User: The target is an HTH hxlR-type domain-containing protein from Bacteroidota. Its site mixes oily helical surfaces with polar and charged side chains. How can a minibinder cover the oily parts without stranding polar groups away from water?

The target sequence is: MSNEELIRKSGEILSDPRNQKEEIQALQDTMYVMGGKWRLMIINSICNGNRRFRDIQRSIPGITTRMLSRELKDMEANKLIKRTVTPSTPVLVEYSETDYCLSFGAIILEMIRWGKQHREKIRMTD

The starting binder is: MKEEVLEVLKDLIDDGGEIKIILRGYEVKAKKDGDDIDVSIKKVKDPEKYKDAFSKMLKSADDEDELFRGLVINTLLHLLVILVAN

Computed backbone of the complex, before any changes:
Amino acid sequence: MSNEELIRKSGEILSDPRNQKEEIQALQDTMYVMGGKWRLMIINSICNGNRRFRDIQRSIPGITTRMLSRELKDMEANKLIKRTVTPSTPVLVEYSETDYCLSFGAIILEMIRWGKQHREKIRMTD
Amino acid sequence: MKEEVLEVLKDLIDDGGEIKIILRGYEVKAKKDGDDIDVSIKKVKDPEKYKDAFSKMLKSADDEDELFRGLVINTLLHLLVILVAN
Repeated sequence: MSNEELIRKSGEILSDPRNQKEEIQALQDTMYVMGGKWRLMIINSICNGNRRFRDIQRSIPGITTRMLSRELKDMEANKLIKRTVTPSTPVLVEYSETDYCLSFGAIILEMIRWGKQHREKIRMTD
Repeated sequence: MKEEVLEVLKDLIDDGGEIKIILRGYEVKAKKDGDDIDVSIKKVKDPEKYKDAFSKMLKSADDEDELFRGLVINTLLHLLVILVAN
């Protein structure tokens, strides 16, 4: 695909109100996933083996029960984690990361690559 | 992707530094030796013994930049384990 075709096709996509809304919503969802103060810490805690609420809370200094409960509910709704309930005595509730969570690391890797190029470009514009 | 992760880890880990974490029942050791980085990944028998390592990393950070660096290293090591395990 030539550069001229790419520019034209991109303009067609962006001018369609349905595509514009969908693309903006997708970006907002990405920024939501990236923007939480606690979210990266919670994901890393679960990946490091903290599967129960109290274990996760204990691993993260300063997080309250209310904050952790809200974050876990949001992360489950966003498919970043899975909540598993085993009907035992007492009931066992565990959290685990989803396969979708892998893409989070890939986003961070790409952001680092862009940031390195950006810093080099700023240094060269004198 | 695996090579790019290793290059970024090499930049994030201090020269002569070694980081050992436990992820999903795997012990991950990353050691920087000059311009090279050695990463070993092996399954551990009792991963519950290492659950406090993450908390200790968070508590040992002197400032937000050091904390962020540690979180990024952890995230990249997790990605590396998944890439190698598949």

Reply: It needs close hydrophobic fit and hydrogen-bond partners for the polar groups it buries. All structures and outcomes here are computed predictions, so real binding may differ. Each candidate changes binder residues in the incumbent, the best design so far, and is judged against it.

User: What if Arg24 goes to Ser, Phe54 to Leu and Leu58 to Gly? On the target, Arg24 pairs with Glu97, Phe54 covers Met41, Asn44, Ser45 and Asn48, and Leu58 meets Ile60 and Pro61.

Reply: This is predicted to diminish binding sharply, with no reliable pose. Losing a salt bridge and shrinking two packing residues probably removes too much, and glycine may weaken the binder's second helix.

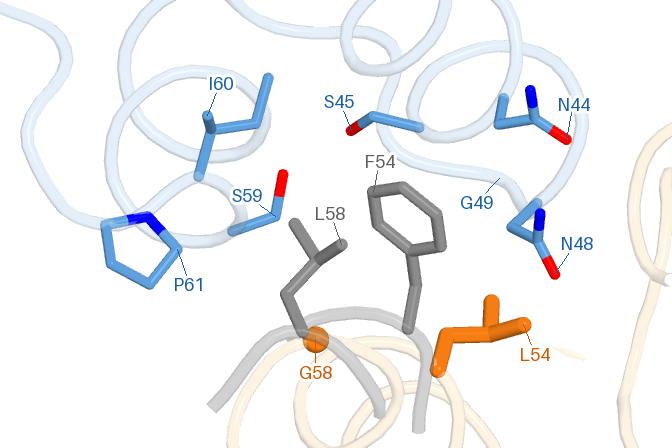
Phe54 to Leu and Leu58 to Gly are laid onto the earlier pose, old side chains gray and new orange, with target residues including Asn44, Ile60 and Pro61 blue. The close-ups each come from a single predicted structure, whose polar contacts are dashed; the discussion ignores those that don't recur across predictions.

User: How about Glu4 to Asn, Phe54 to Asn and Leu58 to Val? Besides those same second-helix positions, this alters a residue touching target Leu109 and Arg113.

Reply: Predicted binding is greatly diminished, and the binder's placement becomes uncertain. Reduced hydrophobic coverage and the missing charge opposite Arg113 could both contribute.

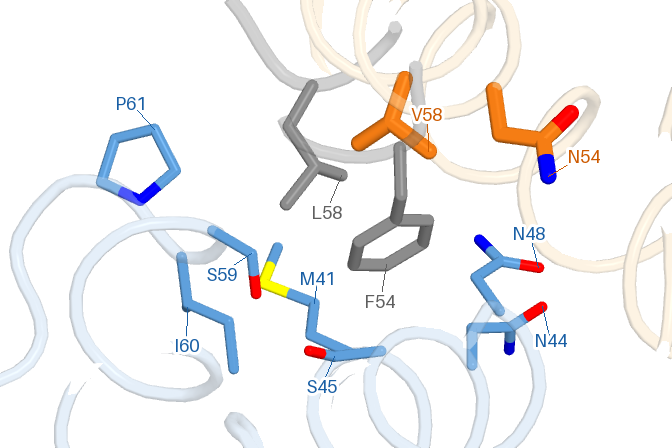
Phe54 to Asn and Leu58 to Val appear near target Met41, Asn44 and Ile60.

User: And Phe54 to Tyr, Ser55 to Val and Leu71 to Arg? Phe54 and Leu71 share target Met41, Leu71 also reaches Leu40, and Ser55 meets Ser59.

Reply: They are predicted to diminish binding severely. No dependable pose emerges, though putting a charge against leucine and methionine is a plausible cost.

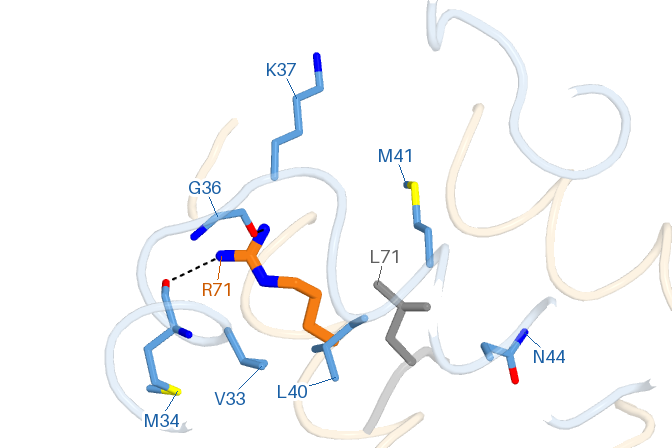
Leu71 to Arg is shown with target Lys37, Leu40 and Met41.

User: What of Val8 to Trp, Val72 to Leu and Asn74 to Ser? Val8 rests on target Leu109 and Ile112, Val72 grazes Ile108 and Ile112, and Asn74 hydrogen-bonds to Asn48.

Reply: Binding is expected to diminish greatly, and the complex is poorly defined. Tryptophan may be too bulky here, and serine too short to reach Asn48.

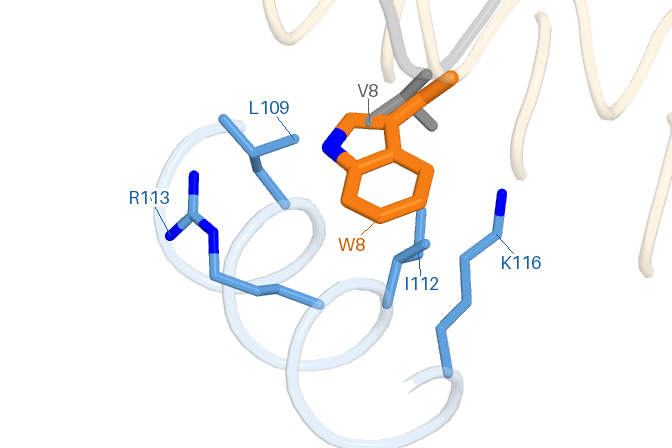
Val8 to Trp faces target Leu109, Ile112 and Arg113.

User: Suppose Val5 goes to Leu, Phe68 to Tyr and Leu76 to Phe. All only brush the target: Val5 at Leu109, Phe68 at Leu40, and Leu76 at Gly105 and Leu109.

Reply: That is predicted to diminish binding. Leu5 now packs against target Leu109, Phe76 against Ile108, Leu109 and Ile112, and Tyr68 skims Lys37. These added contacts do not explain the decline.

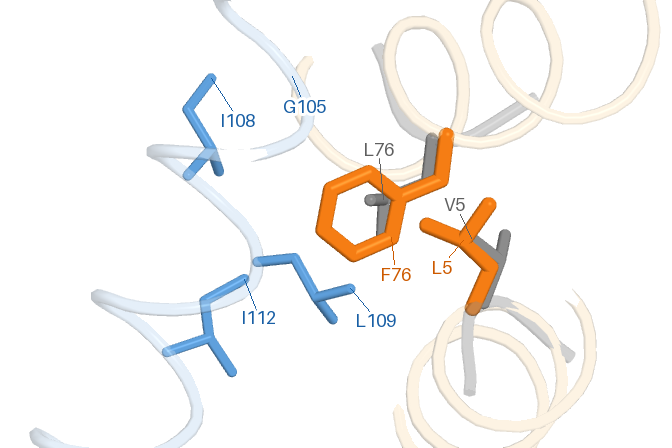
Leu76 to Phe and Val5 to Leu sit by target Ile108, Leu109 and Ile112.

User: What about Lys51 to Ala, Phe54 to Leu and Leu76 to Phe? Lys51 forms a salt bridge with target Asp55, Phe54 covers the Asn44 region, and Leu76 grazes Leu109.

Reply: The prediction is for much diminished binding, without a trustworthy pose. Both candidates with Leu54 fare badly, hinting that the ring matters, although neither isolates it.

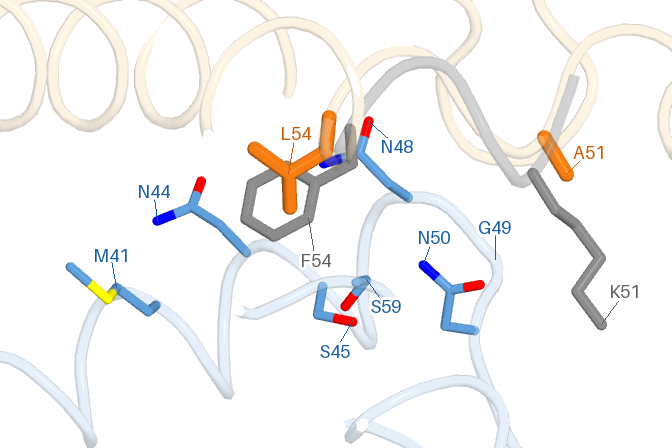
Phe54 to Leu and Lys51 to Ala are drawn with target Met41, Asn44 and Asn48.

User: And Arg24 to Gly, Phe54 to Tyr and Leu58 to Lys, at the contacts with target Glu97, Met41 and Ile60 respectively?

Reply: This candidate is predicted to diminish binding steeply and has no settled pose. Glycine cannot form the salt bridge, and lysine probably suits the nonpolar target loop poorly. The starting design remains the incumbent.

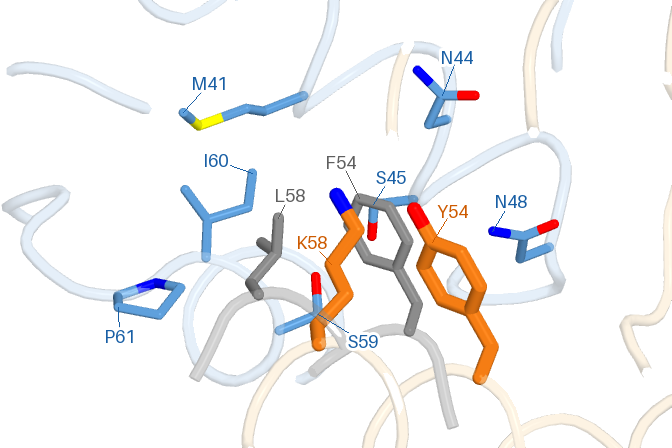
Phe54 to Tyr and Leu58 to Lys lie near target Met41, Ile60 and Pro61.

User: What happens with Phe54 to Tyr, Thr75 to Phe and Leu79 to Tyr? Phe54 lies over target Asn44, Thr75 hydrogen-bonds to it, and Leu79 touches Gly105.

Reply: Together they are predicted to boost binding, and all enter the incumbent. From the third helix, Phe75 reaches among target Met34, Leu40, Ile43, Cys101, Leu102, Phe104, Gly105 and Ile108. Tyr79 covers Ser103, Gly105 and Ala106, while Tyr54 hydrogen-bonds to the Met41 backbone. Filling that hydrophobic pocket probably helps, and target Asn44 finds a new backbone hydrogen bond with binder Leu71, but no single change can take the credit.

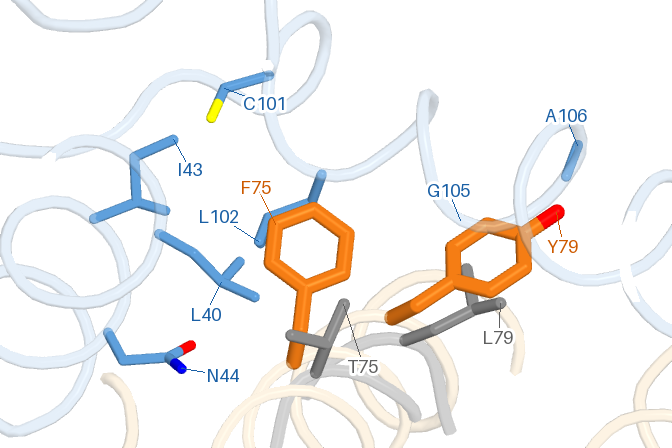
Thr75 to Phe and Leu79 to Tyr are shown with target Leu40, Ile43, Leu102 and Gly105.

User: From there, what about Leu71 to Val, Leu76 to Phe and Ile82 to Asn? Leu71 contacts target Leu40 and Met41, Leu76 now meets Ile108 and Leu109, and Ile82 touches Leu102.

Reply: Modelled binding diminishes. Those partners all remain, and Phe76 adds target Gly105, so the contacts offer little explanation. Smaller valine and polar asparagine may cover their oily partners less well.

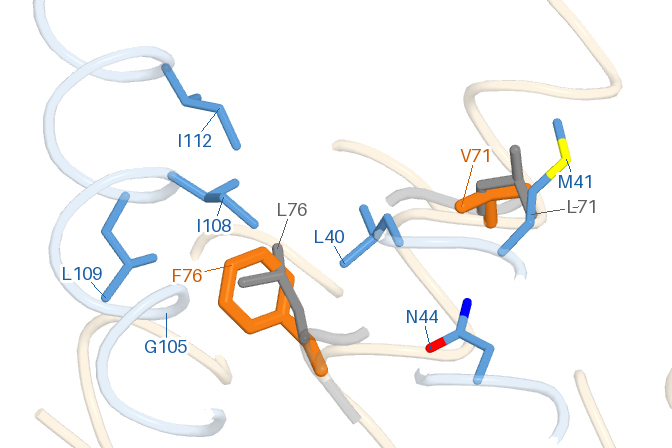
Leu76 to Phe and Leu71 to Val appear with target Leu40, Met41 and Ile108.

User: Consider Ile22 to Leu, Ser55 to Ala and His78 to Ile. Ile22 has a backbone hydrogen bond to target Asn48, Ser55 touches Ser59, and His78 meets Cys47 and Leu102.

Reply: Predicted binding is essentially unchanged, so the incumbent stays. Each replacement keeps those contacts, suggesting some tolerance at these positions.

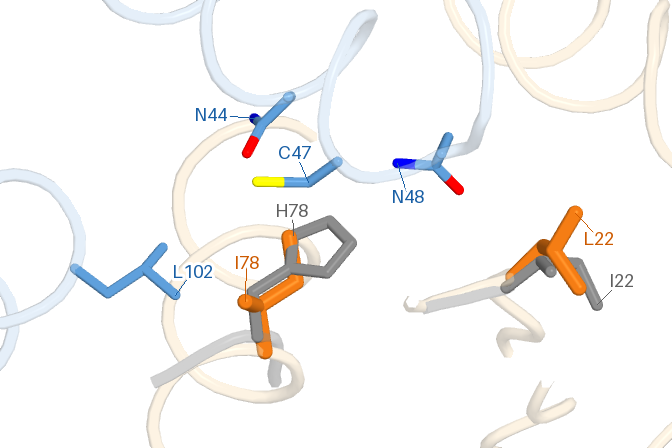
His78 to Ile and Ile22 to Leu sit near target Cys47, Asn48 and Leu102.

User: How do Asp36 to Lys, Asp63 to Ser and His78 to Thr fare? Only His78 steadily touches the target, at Cys47 and Leu102.

Reply: They are predicted to boost binding and are carried forward. Thr78 keeps both partners, while Lys36 and Ser63 make no lasting contact. The contacts do not account for the gain; reduced negative charge might help the fold or longer-range electrostatics.

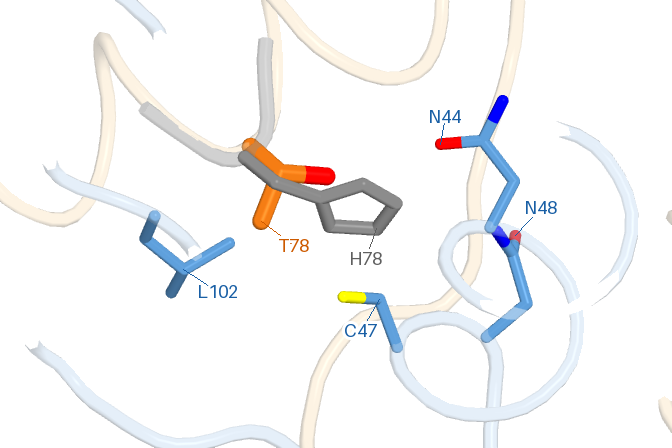
His78 to Thr is drawn beside target Cys47 and Leu102.

User: What of Asp11 to Met, Lys59 to Arg and Phe75 to Ser? Asp11 pairs with target Lys116, Lys59 rests on Pro61, and Phe75 occupies the pocket.

Reply: These are expected to diminish binding greatly. Met11 touches target Lys116 without a salt bridge, Arg59 adds a hydrogen bond to the Arg58 backbone, and Ser75 bonds to Asn44. Those bonds apparently cannot repay the vacated pocket and lost charge pair.

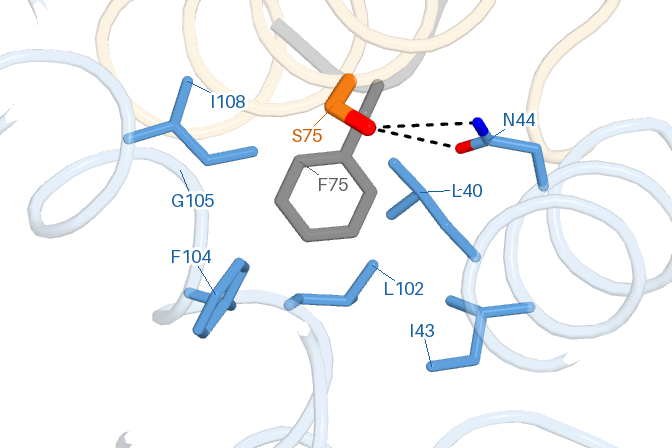
Phe75 to Ser is shown among target Leu40, Ile43, Asn44 and Phe104.

User: And Leu23 to Trp, Arg24 to Val and Leu58 to Trp? Their target partners are Cys47, Glu97, and the loop at Ile60 and Pro61, respectively.

Reply: Computed binding diminishes sharply. Trp23 hydrogen-bonds to target Glu97, but Val24 loses the salt bridge. Trp58 reaches target Met41 while binder Leu67 loses it, so the extra bulk may displace useful packing.

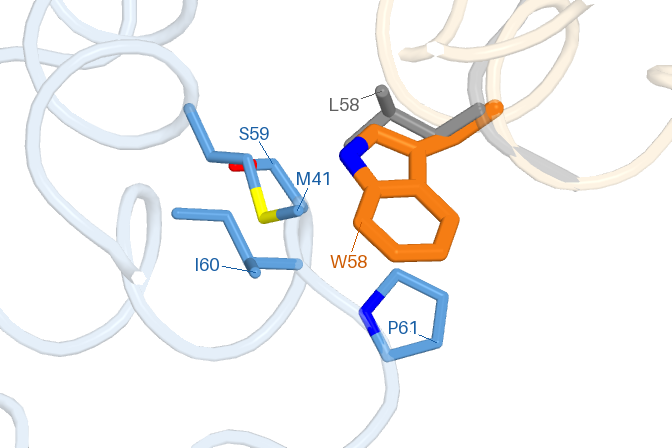
Leu58 to Trp lies beside target Met41, Ile60 and Pro61.

User: What about Ile21 to Leu, Ile22 to Leu and Leu23 to Ile in the first strand? Ile21 grazes target Asn48, Ile22 hydrogen-bonds to it, and Leu23 contacts Cys47.

Reply: Binding is predicted to hold about level, and the changes are not kept. All three residues now touch only lightly, while binder Arg24 gains a backbone hydrogen bond with target Cys47 and packing against Glu97. Gains and losses may cancel.

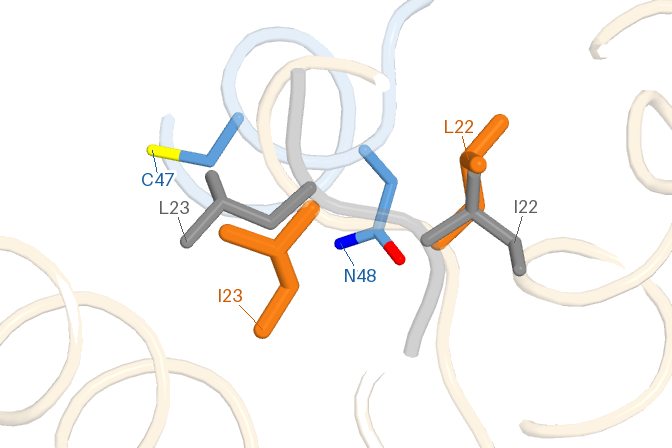
Ile22 to Leu and Leu23 to Ile appear beside target Cys47 and Asn48.

User: Suppose Ser55 goes to Asn, Val72 to Arg and Leu76 to Phe. Ser55 meets target Ser59, Val72 skims Leu40 and Ile108, and Leu76 lies against Ile108 and Leu109.

Reply: That is predicted to diminish binding severely, leaving no credible pose. Arginine in such oily surroundings is a likely liability. Every candidate with Phe76 has also lost ground, always alongside other changes.

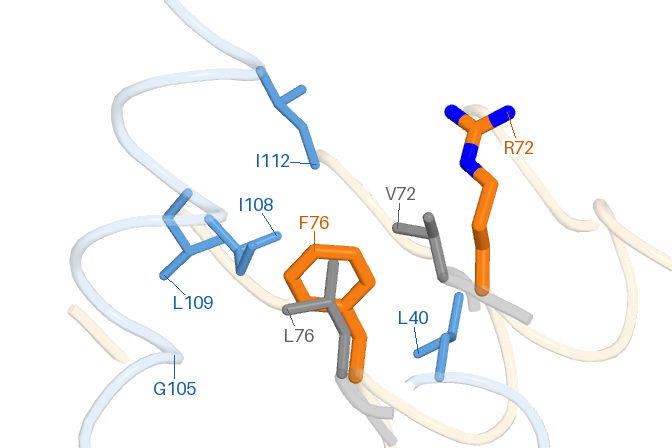
Leu76 to Phe and Val72 to Arg are drawn with target Leu40, Ile108 and Leu109.

User: How about Leu67 to Tyr, Phe75 to Ser and Ile82 to Ala? They contact target Met41, the pocket and Leu102, respectively.

Reply: Expected binding is again greatly diminished. Tyr67 and Ala82 keep their partners, but Ser75 holds only target Asn44, and binder Ser55 and Leu58 lose the target loop. Emptying the pocket may loosen the wider interface.

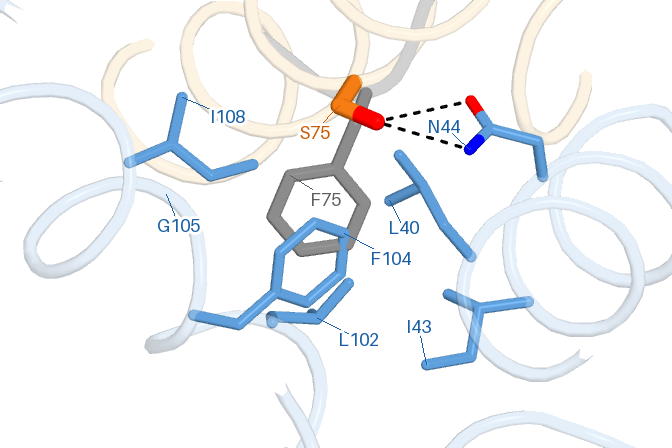
Phe75 to Ser faces target Asn44, Leu102, Phe104 and Ile108.

User: What do Ile21 to Leu, Asp38 to Thr and Asp62 to Lys do? Ile21 just brushes target Asn48, and neither aspartate has a steady partner there.

Reply: They are predicted to boost binding strongly, making this candidate the incumbent. The changed residues gain no contacts, but binder Arg24 adds a backbone hydrogen bond with target Cys47 and packing against Glu97, and binder Leu23 meets Asn48. Similar contacts appear in unsuccessful candidates, so they are not a sufficient explanation. Removing aspartates again accompanies a gain, suggesting an indirect effect of charge.

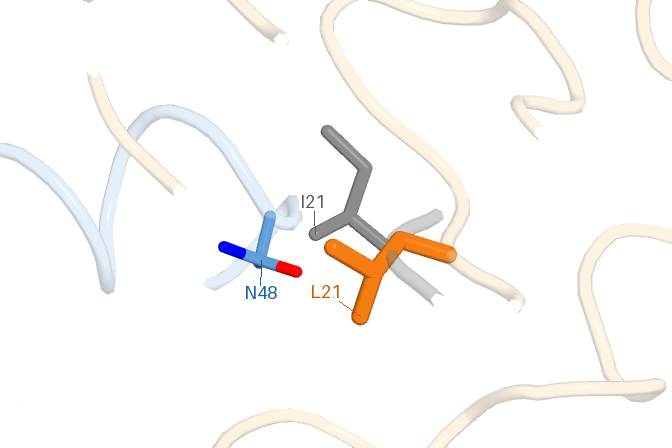
Ile21 to Leu is shown next to target Asn48.

User: And Leu23 to Ile, Ser55 to Ala and Phe75 to Thr? Those residues touch target Asn48, Ser59 and the pocket.

Reply: The set is predicted to diminish binding steeply. Ile23 makes only glancing contact, Ala55 keeps Ser59, and Thr75 hydrogen-bonds to Asn44 without filling the pocket. Since Ile23 and Ala55 each appear in neutral candidates, losing the ring is the likeliest cause.

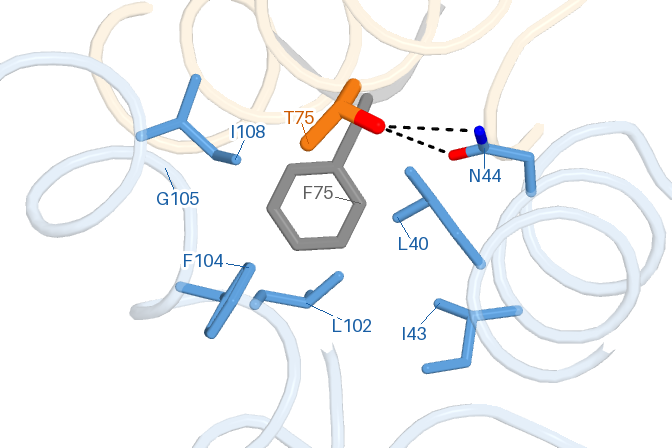
Phe75 to Thr sits among target Leu40, Ile43, Asn44 and Phe104.

User: What about Tyr54 to Leu, Val72 to Ile and Tyr79 to Asp? Tyr54 spans target Met41, Asn44, Ser45 and Asn48, Val72 grazes Leu40 and Ile108, and Tyr79 covers Leu102, Gly105 and Ala106.

Reply: Predicted binding diminishes greatly. Ile72 packs against target Ile108, but Leu54 retains only Asn44 and Ser45, and Asp79 hardly reaches its patch. Both rings probably supply coverage that smaller side chains cannot, and aspartate brings charge to a nonpolar surface.

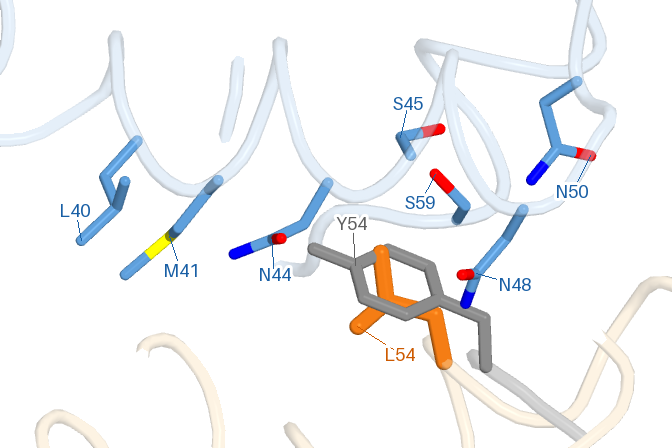
Tyr54 to Leu appears with target Met41, Asn44, Ser45 and Asn48.

User: Which design comes out best, and what does this target want?

Reply: The best carries Ile21 to Leu, Asp36 to Lys, Asp38 to Thr, Phe54 to Tyr, Asp62 to Lys, Asp63 to Ser, Thr75 to Phe, His78 to Thr and Leu79 to Tyr. Together they are predicted to boost binding greatly over the start, with a confidently modelled interface.

Its sequence is: MKEEVLEVLKDLIDDGGEIKLILRGYEVKAKKDGDKITVSIKKVKDPEKYKDAYSKMLKSAKSEDELFRGLVINFLLTYLVILVAN

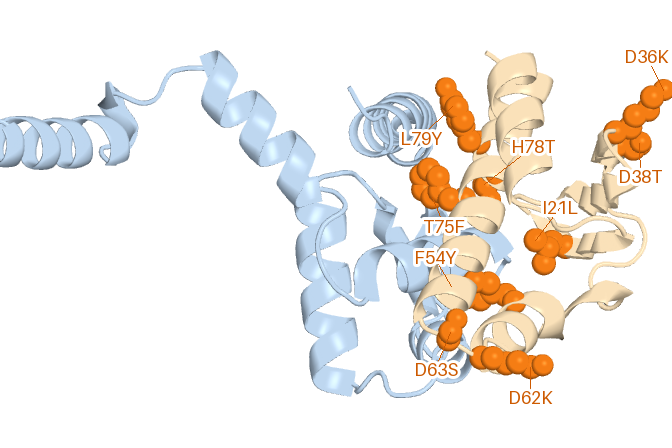
The final complex shows the target in pale blue and the binder in pale orange, with side chains that differ from the start as orange spheres.

The predictions favor an aromatic centre on the binder: Phe75 in the pocket lined by target Leu40, Ile43, Leu102, Phe104 and Ile108, Tyr79 over Gly105 and Ala106, and Tyr54 bonded to the Met41 backbone. Around it, they favor aliphatic side chains at binder positions 58, 67, 71, 76 and 82. The retained polar links join binder Arg24 to target Glu97 and Asp99, Asn74 to Asn48, and Asp11 to Lys116. Binder positions 22 and 78 seem more tolerant, and fewer aspartates outside the interface may help.

Because the changes come in groups, these preferences are inferences. The predictions argue against small polar residues at binder position 75, losing the ring at 54, extra bulk at 58 or 76, and charges at 71, 72 or 79, where the target presents a hydrophobic surface.